Researcher: The target is a DNA-binding response regulator of the OmpR family: MRKTVLVVEDEFLIAMDLKLLLERHGWWVLGPAASVEEALALMDEELPAVAILDVTLRDGTVSLVAEALRAEDIPFVVASAYDKPEHVGGEILAGAPNVGKPTDQRLLLAALEQAIYRMNGTSLPLDP

The starting nanobody, numbered sequentially along its chain, is: QGQLVESGGGLVQPGGSLRLSCADAGDTNSRKFMAWYRQAPGKERELVAHISFFGRTKYADFVKGRFTISRDNAKSTLYLQMNSLKPEDTAMYYCARRVPRGPSGNAYYWGQGTRVTVSA

Modelled complex:
Amino acid sequence: MRKTVLVVEDEFLIAMDLKLLLERHGWWVLGPAASVEEALALMDEELPAVAILDVTLRDGTVSLVAEALRAEDIPFVVASAYDKPEHVGGEILAGAPNVGKPTDQRLLLAALEQAIYRMNGTSLPLDP
Amino acid sequence: QGQLVESGGGLVQPGGSLRLSCADAGDTNSRKFMAWYRQAPGKERELVAHISFFGRTKYADFVKGRFTISRDNAKSTLYLQMNSLKPEDTAMYYCARRVPRGPSGNAYYWGQGTRVTVSA
């Protein structure tokens, strides 16, 4: 099975840098999505194992994507310069790890692996 | 519980209508991605329609406007209104809820199905 990560980021160069970093480290990148609408459309076709969310996007804040992820029990991390991203992007973001902007590459990769580990460690029996 | 219970199937003449229901008795999050699938004898199970978290819908090409997927979030119930039914719509109809199953891939929790038979 491949590890799929949804990247939601509307800054083109940041999104491409994230994609290249993640692919070098064994991730399959869903997206990047530059808008809420694009992110939701991608999730209709394929569920990621984890997501990286920028707090503000061109068509609003990322809260609707976060709501969809939580409804599907998919963990996510936030990449934000805000101390309390939930004050900008909504309470749905509360408790999500914030890997910052600018984002430390090592911190991001560790946060993603930890998010996957927590899902597997607390969920039902192992995959078939 | 988490069981999906379909109802509303039956025998109908061509051109008739049926409304299928799917009750999700054990799940309080009624906005999850859900779908209707069907399987005719000797054929693979195929998508009929889906409805996503925010109400985005998609229909298989063969539906051609004849069916409508909807849900009542307060009742945790998914519906499929089927109009202008044709003999080729004869199949078992299944309600499905998409669920996570690990690092990748889609999985579905399936109901037991309700039979629809369209014949003169």

Modeller: All structures and binding effects discussed here are predicted, not measured.

Researcher: What does Arg98Asn do in the binder's CDR3?

Modeller: It scores below the starting design, which remains our template, the best design so far. Arg98 hydrogen-bonds to the backbone of target Met43 and Asp44, rests against Leu47 and forms a salt bridge with Glu72. Short, neutral asparagine probably cannot do all that, though the variant has no reliable pose to confirm it.

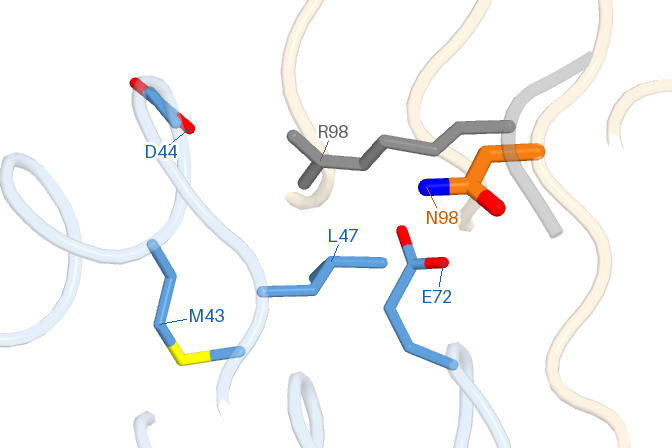
Arg98Asn overlaid on the template's pose, with the old side chain gray, the new one orange, and target Met43, Asp44, Leu47 and Glu72 blue. The close-ups each come from a single predicted structure, whose polar contacts are dashed; some don't hold up in repeat predictions, and the text doesn't count them.

Researcher: And Arg56Lys/Arg98Ala?

Modeller: That design scores far below the template. Arg56, in CDR2, touches target Ala41 and pairs with Asp44. Lysine keeps that positive charge, while alanine removes the charge and reach of Arg98. The new binding geometry is uncertain, and the two effects cannot be separated.

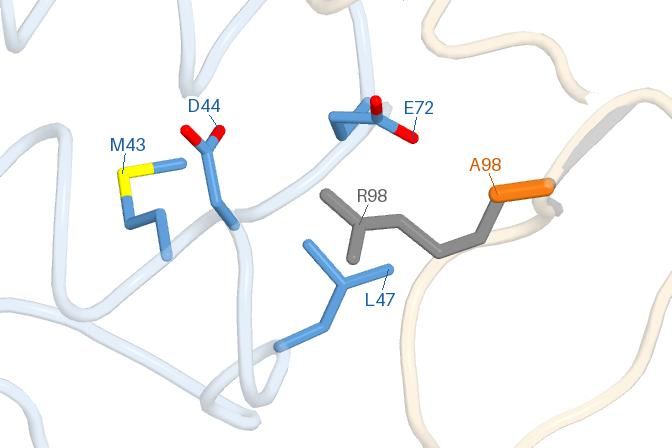
Arg98Ala overlaid on the template's pose, beside target Met43, Asp44, Leu47 and Glu72.

Researcher: What about Arg56Leu alone?

Modeller: It scores below the template. Its contacts are uncertain, but leucine cannot form a salt bridge with target Asp44, which suggests that hydrophobic contact alone is a poor replacement here.

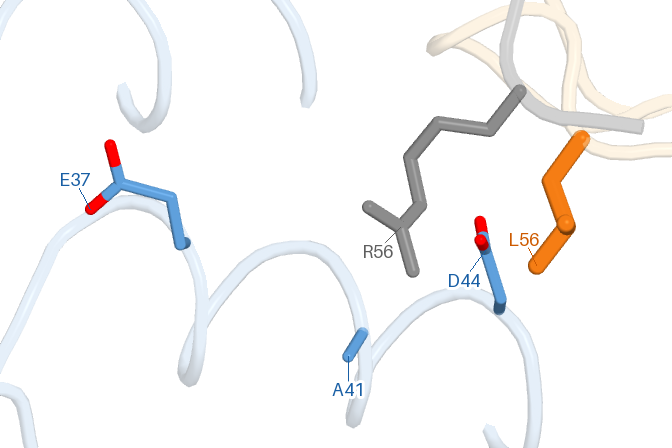
Arg56Leu with target Glu37, Ala41 and Asp44.

Researcher: How does Phe33Leu fare in CDR1?

Modeller: It scores far above the template and takes its place. Leu33 keeps the backbone hydrogen bond to target Glu72 and adds packing against Asp44. Elsewhere, binder Lys32 gains a hydrogen bond to the backbone of target Ala71, while binder His50 and Arg56 settle against target Asp44 and Leu40, respectively. The smaller side chain may let neighbouring loops fit more closely.

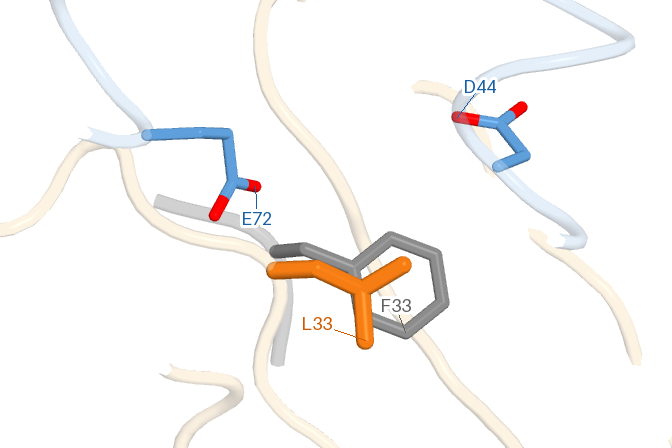
Phe33Leu with target Asp44 and Glu72.

Researcher: With Leu33 in place, what does Gly105Asp do?

Modeller: The design scores far below the template. Gly105 only grazes target Glu46 and Leu47, and the variant cannot be placed reliably. Aspartate may crowd this spot or restrict the loop, and its charge could also repel Glu46.

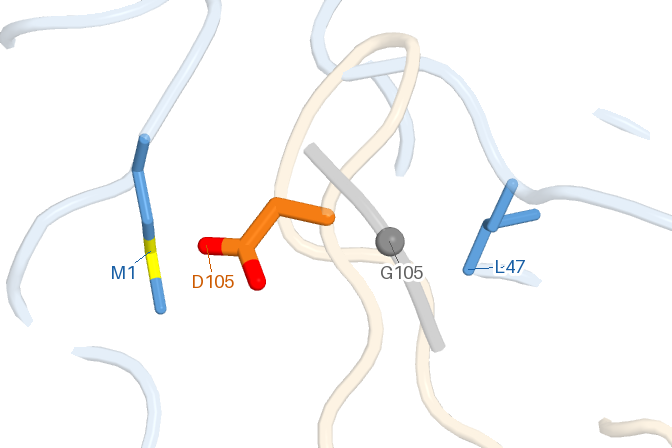
Gly105Asp superimposed on the template's pose, near target Met1 and Leu47.

Researcher: And Lys32Ile?

Modeller: It also scores far below the template. Lys32 bonds to the backbone of target Ala71, lies against Glu72 and forms a salt bridge with Asp73. No dependable pose emerges with isoleucine, whose side chain offers neither a charge nor a hydrogen-bond donor to this acidic patch.

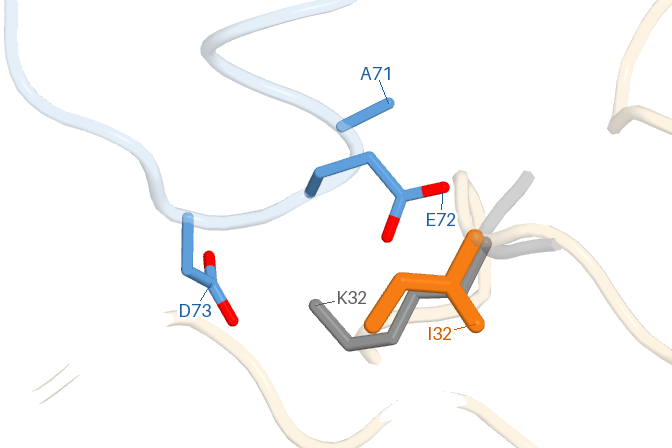
Lys32Ile overlaid on the template's pose, beside target Ala71, Glu72 and Asp73.

Researcher: What happens with Leu33Ile/Tyr109Leu?

Modeller: The pair scores far below the template. Ile33 keeps the backbone bond to target Glu72 but leans on Leu47 instead of Asp44. Binder Arg98 loses its salt bridge to Glu72, and binder Asn106 its bond to the backbone of target Glu45. Isoleucine branches close to the backbone, which might disturb its neighbours. Binder position 109 makes no consistent target contact in either form, but could contribute indirectly.

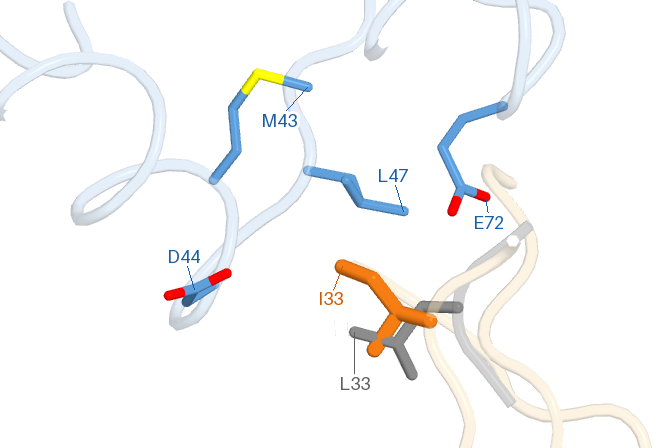
Leu33Ile with target Met43, Asp44, Leu47 and Glu72.

Researcher: How about Ser52His in CDR2?

Modeller: It scores far below the template. Ser52 hydrogen-bonds to target Asp44. Histidine also bonds to Asp44, presses against it and adds a bond to target Glu72, so the contacts do not explain the drop.

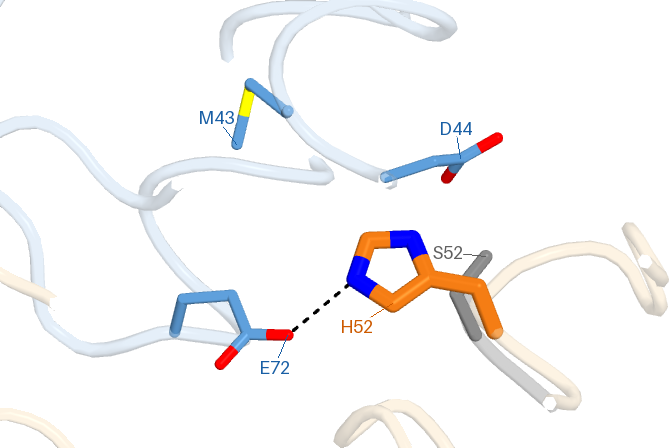
Ser52His with target Met43, Asp44 and Glu72.

Researcher: What does Leu33Asp give?

Modeller: A design that scores far below the template. Leucine sits against target Asp44, with its backbone bonded to Glu72. Aspartate's placement is uncertain, but a negative charge near those two acids would probably be repelled.

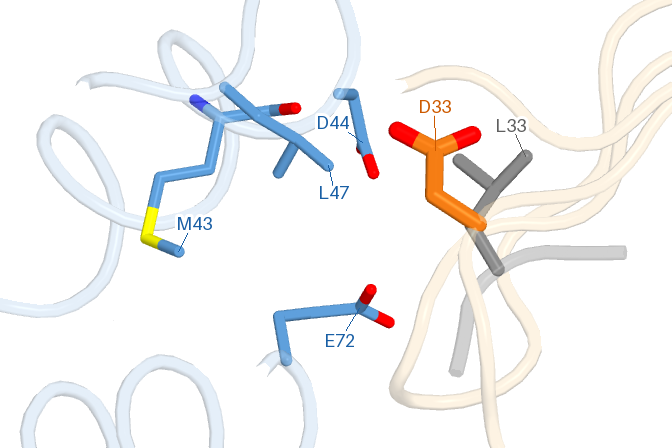
Leu33Asp with target Met43, Asp44, Leu47 and Glu72.

Researcher: And Ser52Thr/Pro103Leu?

Modeller: This scores above the template, and both mutations carry forward. Thr52 only brushes target Asp44, giving up serine's hydrogen bond. Pro103 touches target Met1 and Lys3 and shares a backbone bond with Thr4, whereas Leu103 keeps just Met1.

Binder Phe54 shifts from target Leu40 and Leu64 to Ala68 and Ala71. Binder Arg56 gains packing against Asp44, and binder Lys32 loses its bond to Ala71. The gain may come from this broader rearrangement, and neither mutation can be credited alone.

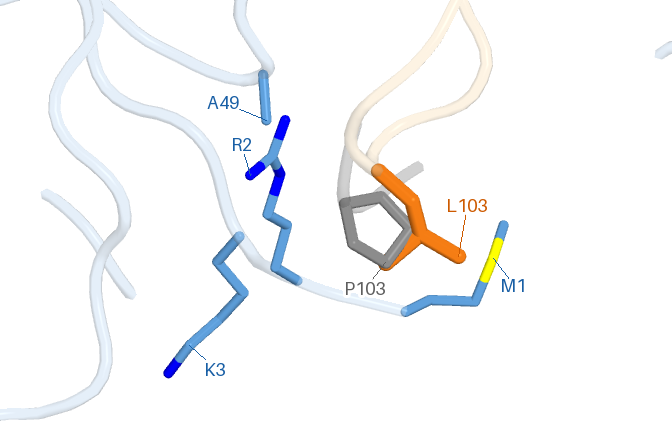
Pro103Leu with target Met1, Arg2, Lys3 and Ala49.

Researcher: What about the adjacent Ser104Gly?

Modeller: It scores above the template and is kept. Serine's hydrogen bonds to the backbone of target Arg2 give way to faint contact with Thr4, Leu47, Pro48 and Ala49. Binder Gly105 also loses a backbone bond to target Glu46. In exchange, binder Pro100 meets Leu47, and binder Leu103 gains packing against target Lys3 and a backbone bond with Thr4. Small, flexible glycine seems to let CDR3 settle better.

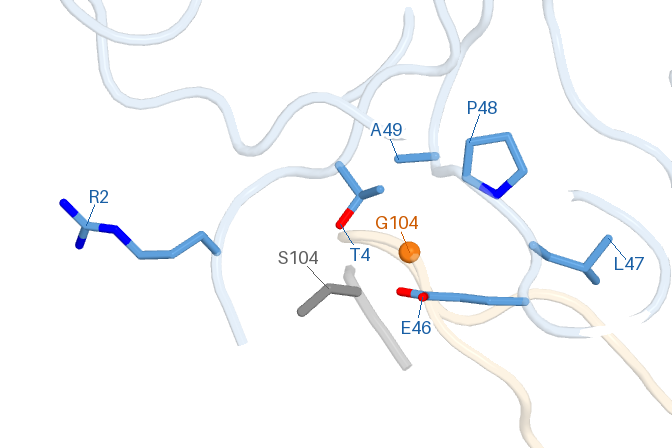
Ser104Gly with target Arg2, Thr4, Glu46, Leu47, Pro48 and Ala49.

Researcher: How does Arg31Asp/Gly105Ala compare?

Modeller: It scores far below the new template. Both positions keep their contacts: binder residue 31 against target Ala71, and residue 105 backbone to backbone with target Leu47. However, binder Phe54 moves from target Glu67 and Ala71 back to Leu40 and Leu64, and binder Pro100 leaves Leu47, although binder Lys32 regains its Ala71 bond. Either the charge reversal near an acidic surface or the added methyl group could be responsible.

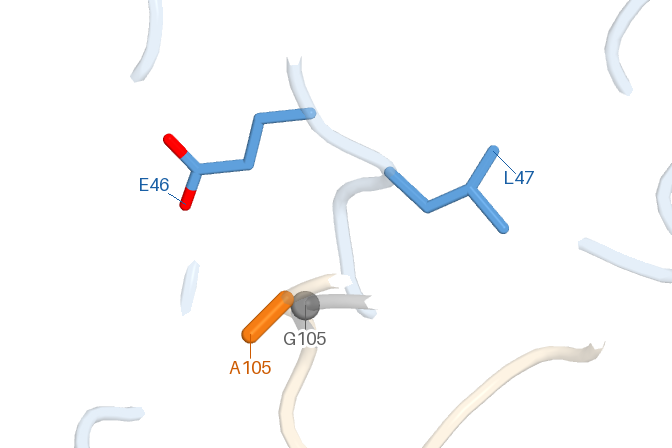
Gly105Ala with target Glu46 and Leu47.

Researcher: And Thr52Lys/Gly105His?

Modeller: Together they score far below the template. Thr52 only skims target Asp44, while Gly105 shares a backbone bond with target Leu47. Both replacements are much larger, so crowding is plausible, but there is no trustworthy pose to show it.

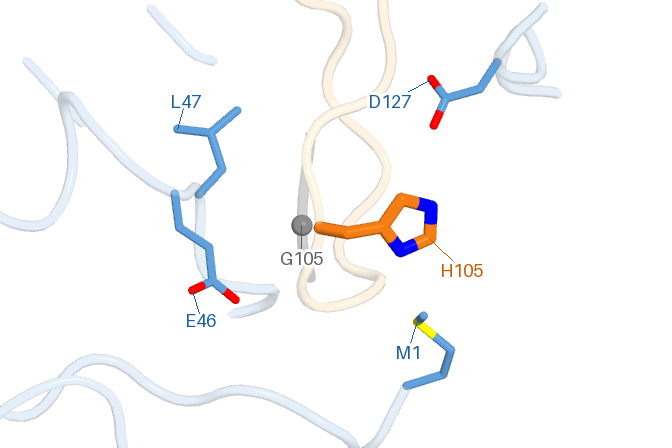
Gly105His superimposed on the template's pose, near target Met1, Glu46, Leu47 and Asp127.

Researcher: What comes of His50Asn/Gly105Leu?

Modeller: This design scores far below the template too. Its contacts are unresolved. Asparagine may lose histidine's packing against target Asp44, and leucine may hinder the backbone bond to target Leu47. Every design replacing Gly105 fares poorly, though only Gly105Asp isolates that position.

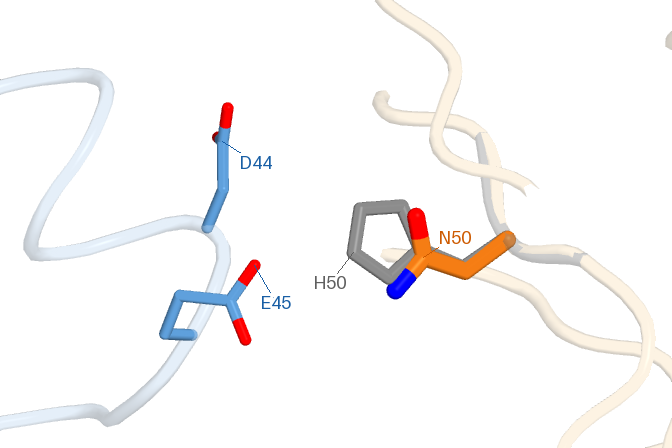
His50Asn overlaid on the template's pose, beside target Asp44 and Glu45.

Researcher: How does Arg98Phe do?

Modeller: It scores far below the template, with no clear binding geometry. A phenyl ring might still cover target Leu47, but it cannot donate hydrogen bonds to the Met43 and Asp44 backbone or form a salt bridge with Glu72. Bulk alone appears insufficient.

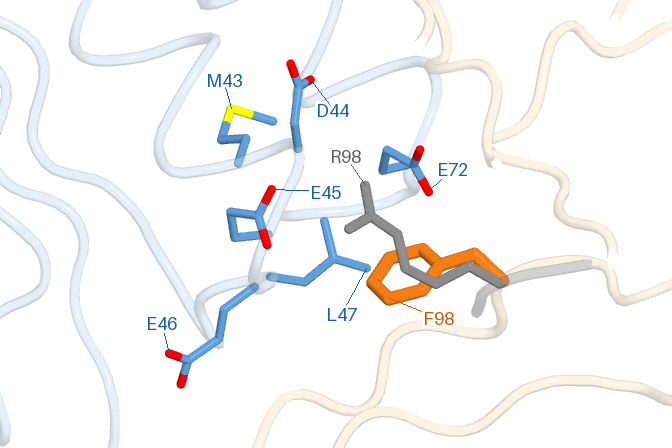
Arg98Phe overlaid on the template's pose, with target Met43 through Leu47 and Glu72.

Researcher: And Leu103Tyr?

Modeller: It scores about level with the template, so leucine stays. Tyrosine preserves the contact with target Lys3 and the backbone bond with Thr4, and also reaches Met1 and Ile116. The position seems to have room for a ring, without a predicted benefit from the extra contact.

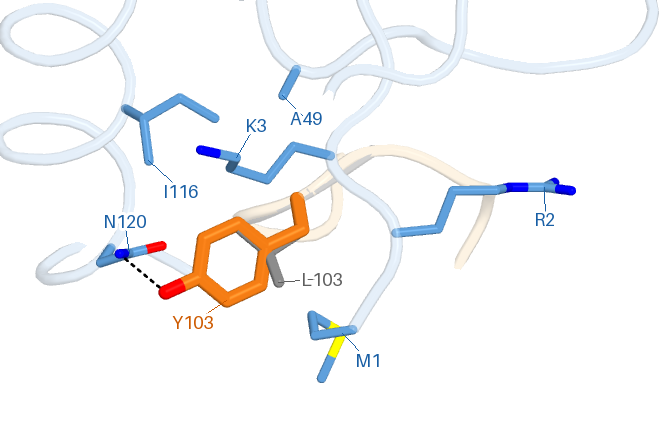
Leu103Tyr with target Met1, Arg2, Lys3, Ala49, Ile116 and Asn120.

Researcher: What does Gly104Ile do?

Modeller: That design scores far below the template. Where glycine lightly touches target Thr4 and Leu47 through Ala49, isoleucine rests on Met1. Binder Pro100 loses target Leu47 and Ile74, and binder Leu103 loses its backbone bond with Thr4. The branched side chain probably pushes the loop out of position.

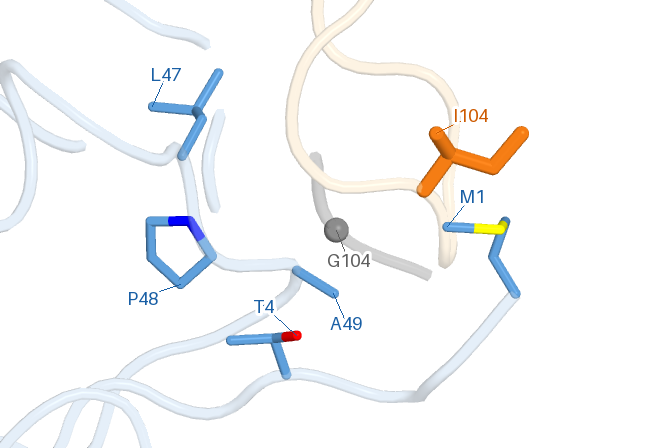
Gly104Ile with target Met1, Thr4, Leu47, Pro48 and Ala49.

Researcher: How about Arg98Asn/Tyr109Leu?

Modeller: The combination scores far below the template. Its pose is uncertain, but asparagine presumably cannot match arginine's reach across target Met43, Asp44, Leu47 and Glu72. Tyr109 has no persistent target contact, and its share is unclear because the lone Arg98Asn design uses a different template.

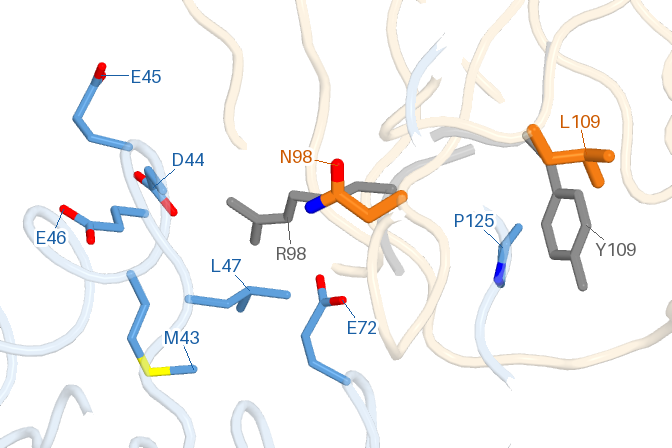
Arg98Asn/Tyr109Leu superimposed on the template's pose, with target Met43 through Leu47, Glu72 and Pro125.

Researcher: Which design is best overall?

Modeller: The one carrying Phe33Leu/Ser52Thr/Pro103Leu/Ser104Gly. It scores far above the start, and its interface is predicted with confidence. Its sequence is: QGQLVESGGGLVQPGGSLRLSCADAGDTNSRKLMAWYRQAPGKERELVAHITFFGRTKYADFVKGRFTISRDNAKSTLYLQMNSLKPEDTAMYYCARRVPRGLGGNAYYWGQGTRVTVSA

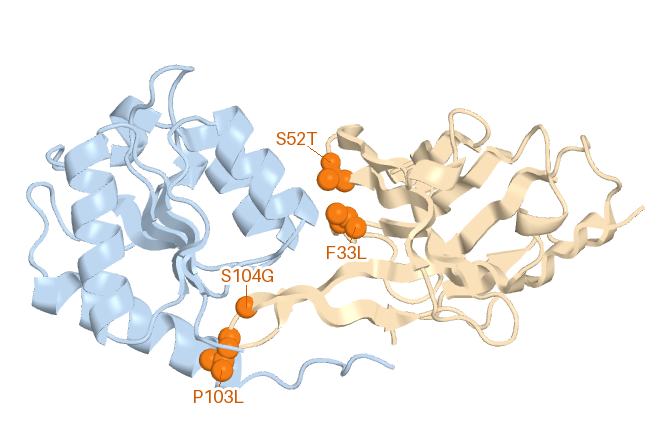
The final complex, with the target pale blue, the binder pale orange and the side chains that differ from the start as orange spheres.

Researcher: What does this target want from a binder?

Modeller: The predictions favor positive side chains facing its acidic surface. Binder Arg98 pairs with target Glu72 while bonding to the target backbone, binder Lys32 pairs with Asp73, and binder Arg56 with Glu37 and Asp44. Neutral replacements at each score lower. Binder Lys58 also pairs with target Glu45, though no mutation tests it.

Around those charges, binder His50 rests against target Asp44, binder Phe54 against Glu67, Ala68 and Ala71, and binder Pro100 against Leu47 and Ile74. The predictions prefer leucine at binder position 33 and glycine at 104 and 105, where CDR3 approaches the target backbone to backbone. They favor binder Thr52 and Leu103 as a pair, with tyrosine tolerated at 103.

They disfavor aspartate at binder positions 33 and 105, and bulky side chains at 52, 104 and 105. Extra contacts at one residue do not ensure stronger predicted binding, so judge each mutation by what happens across the whole interface.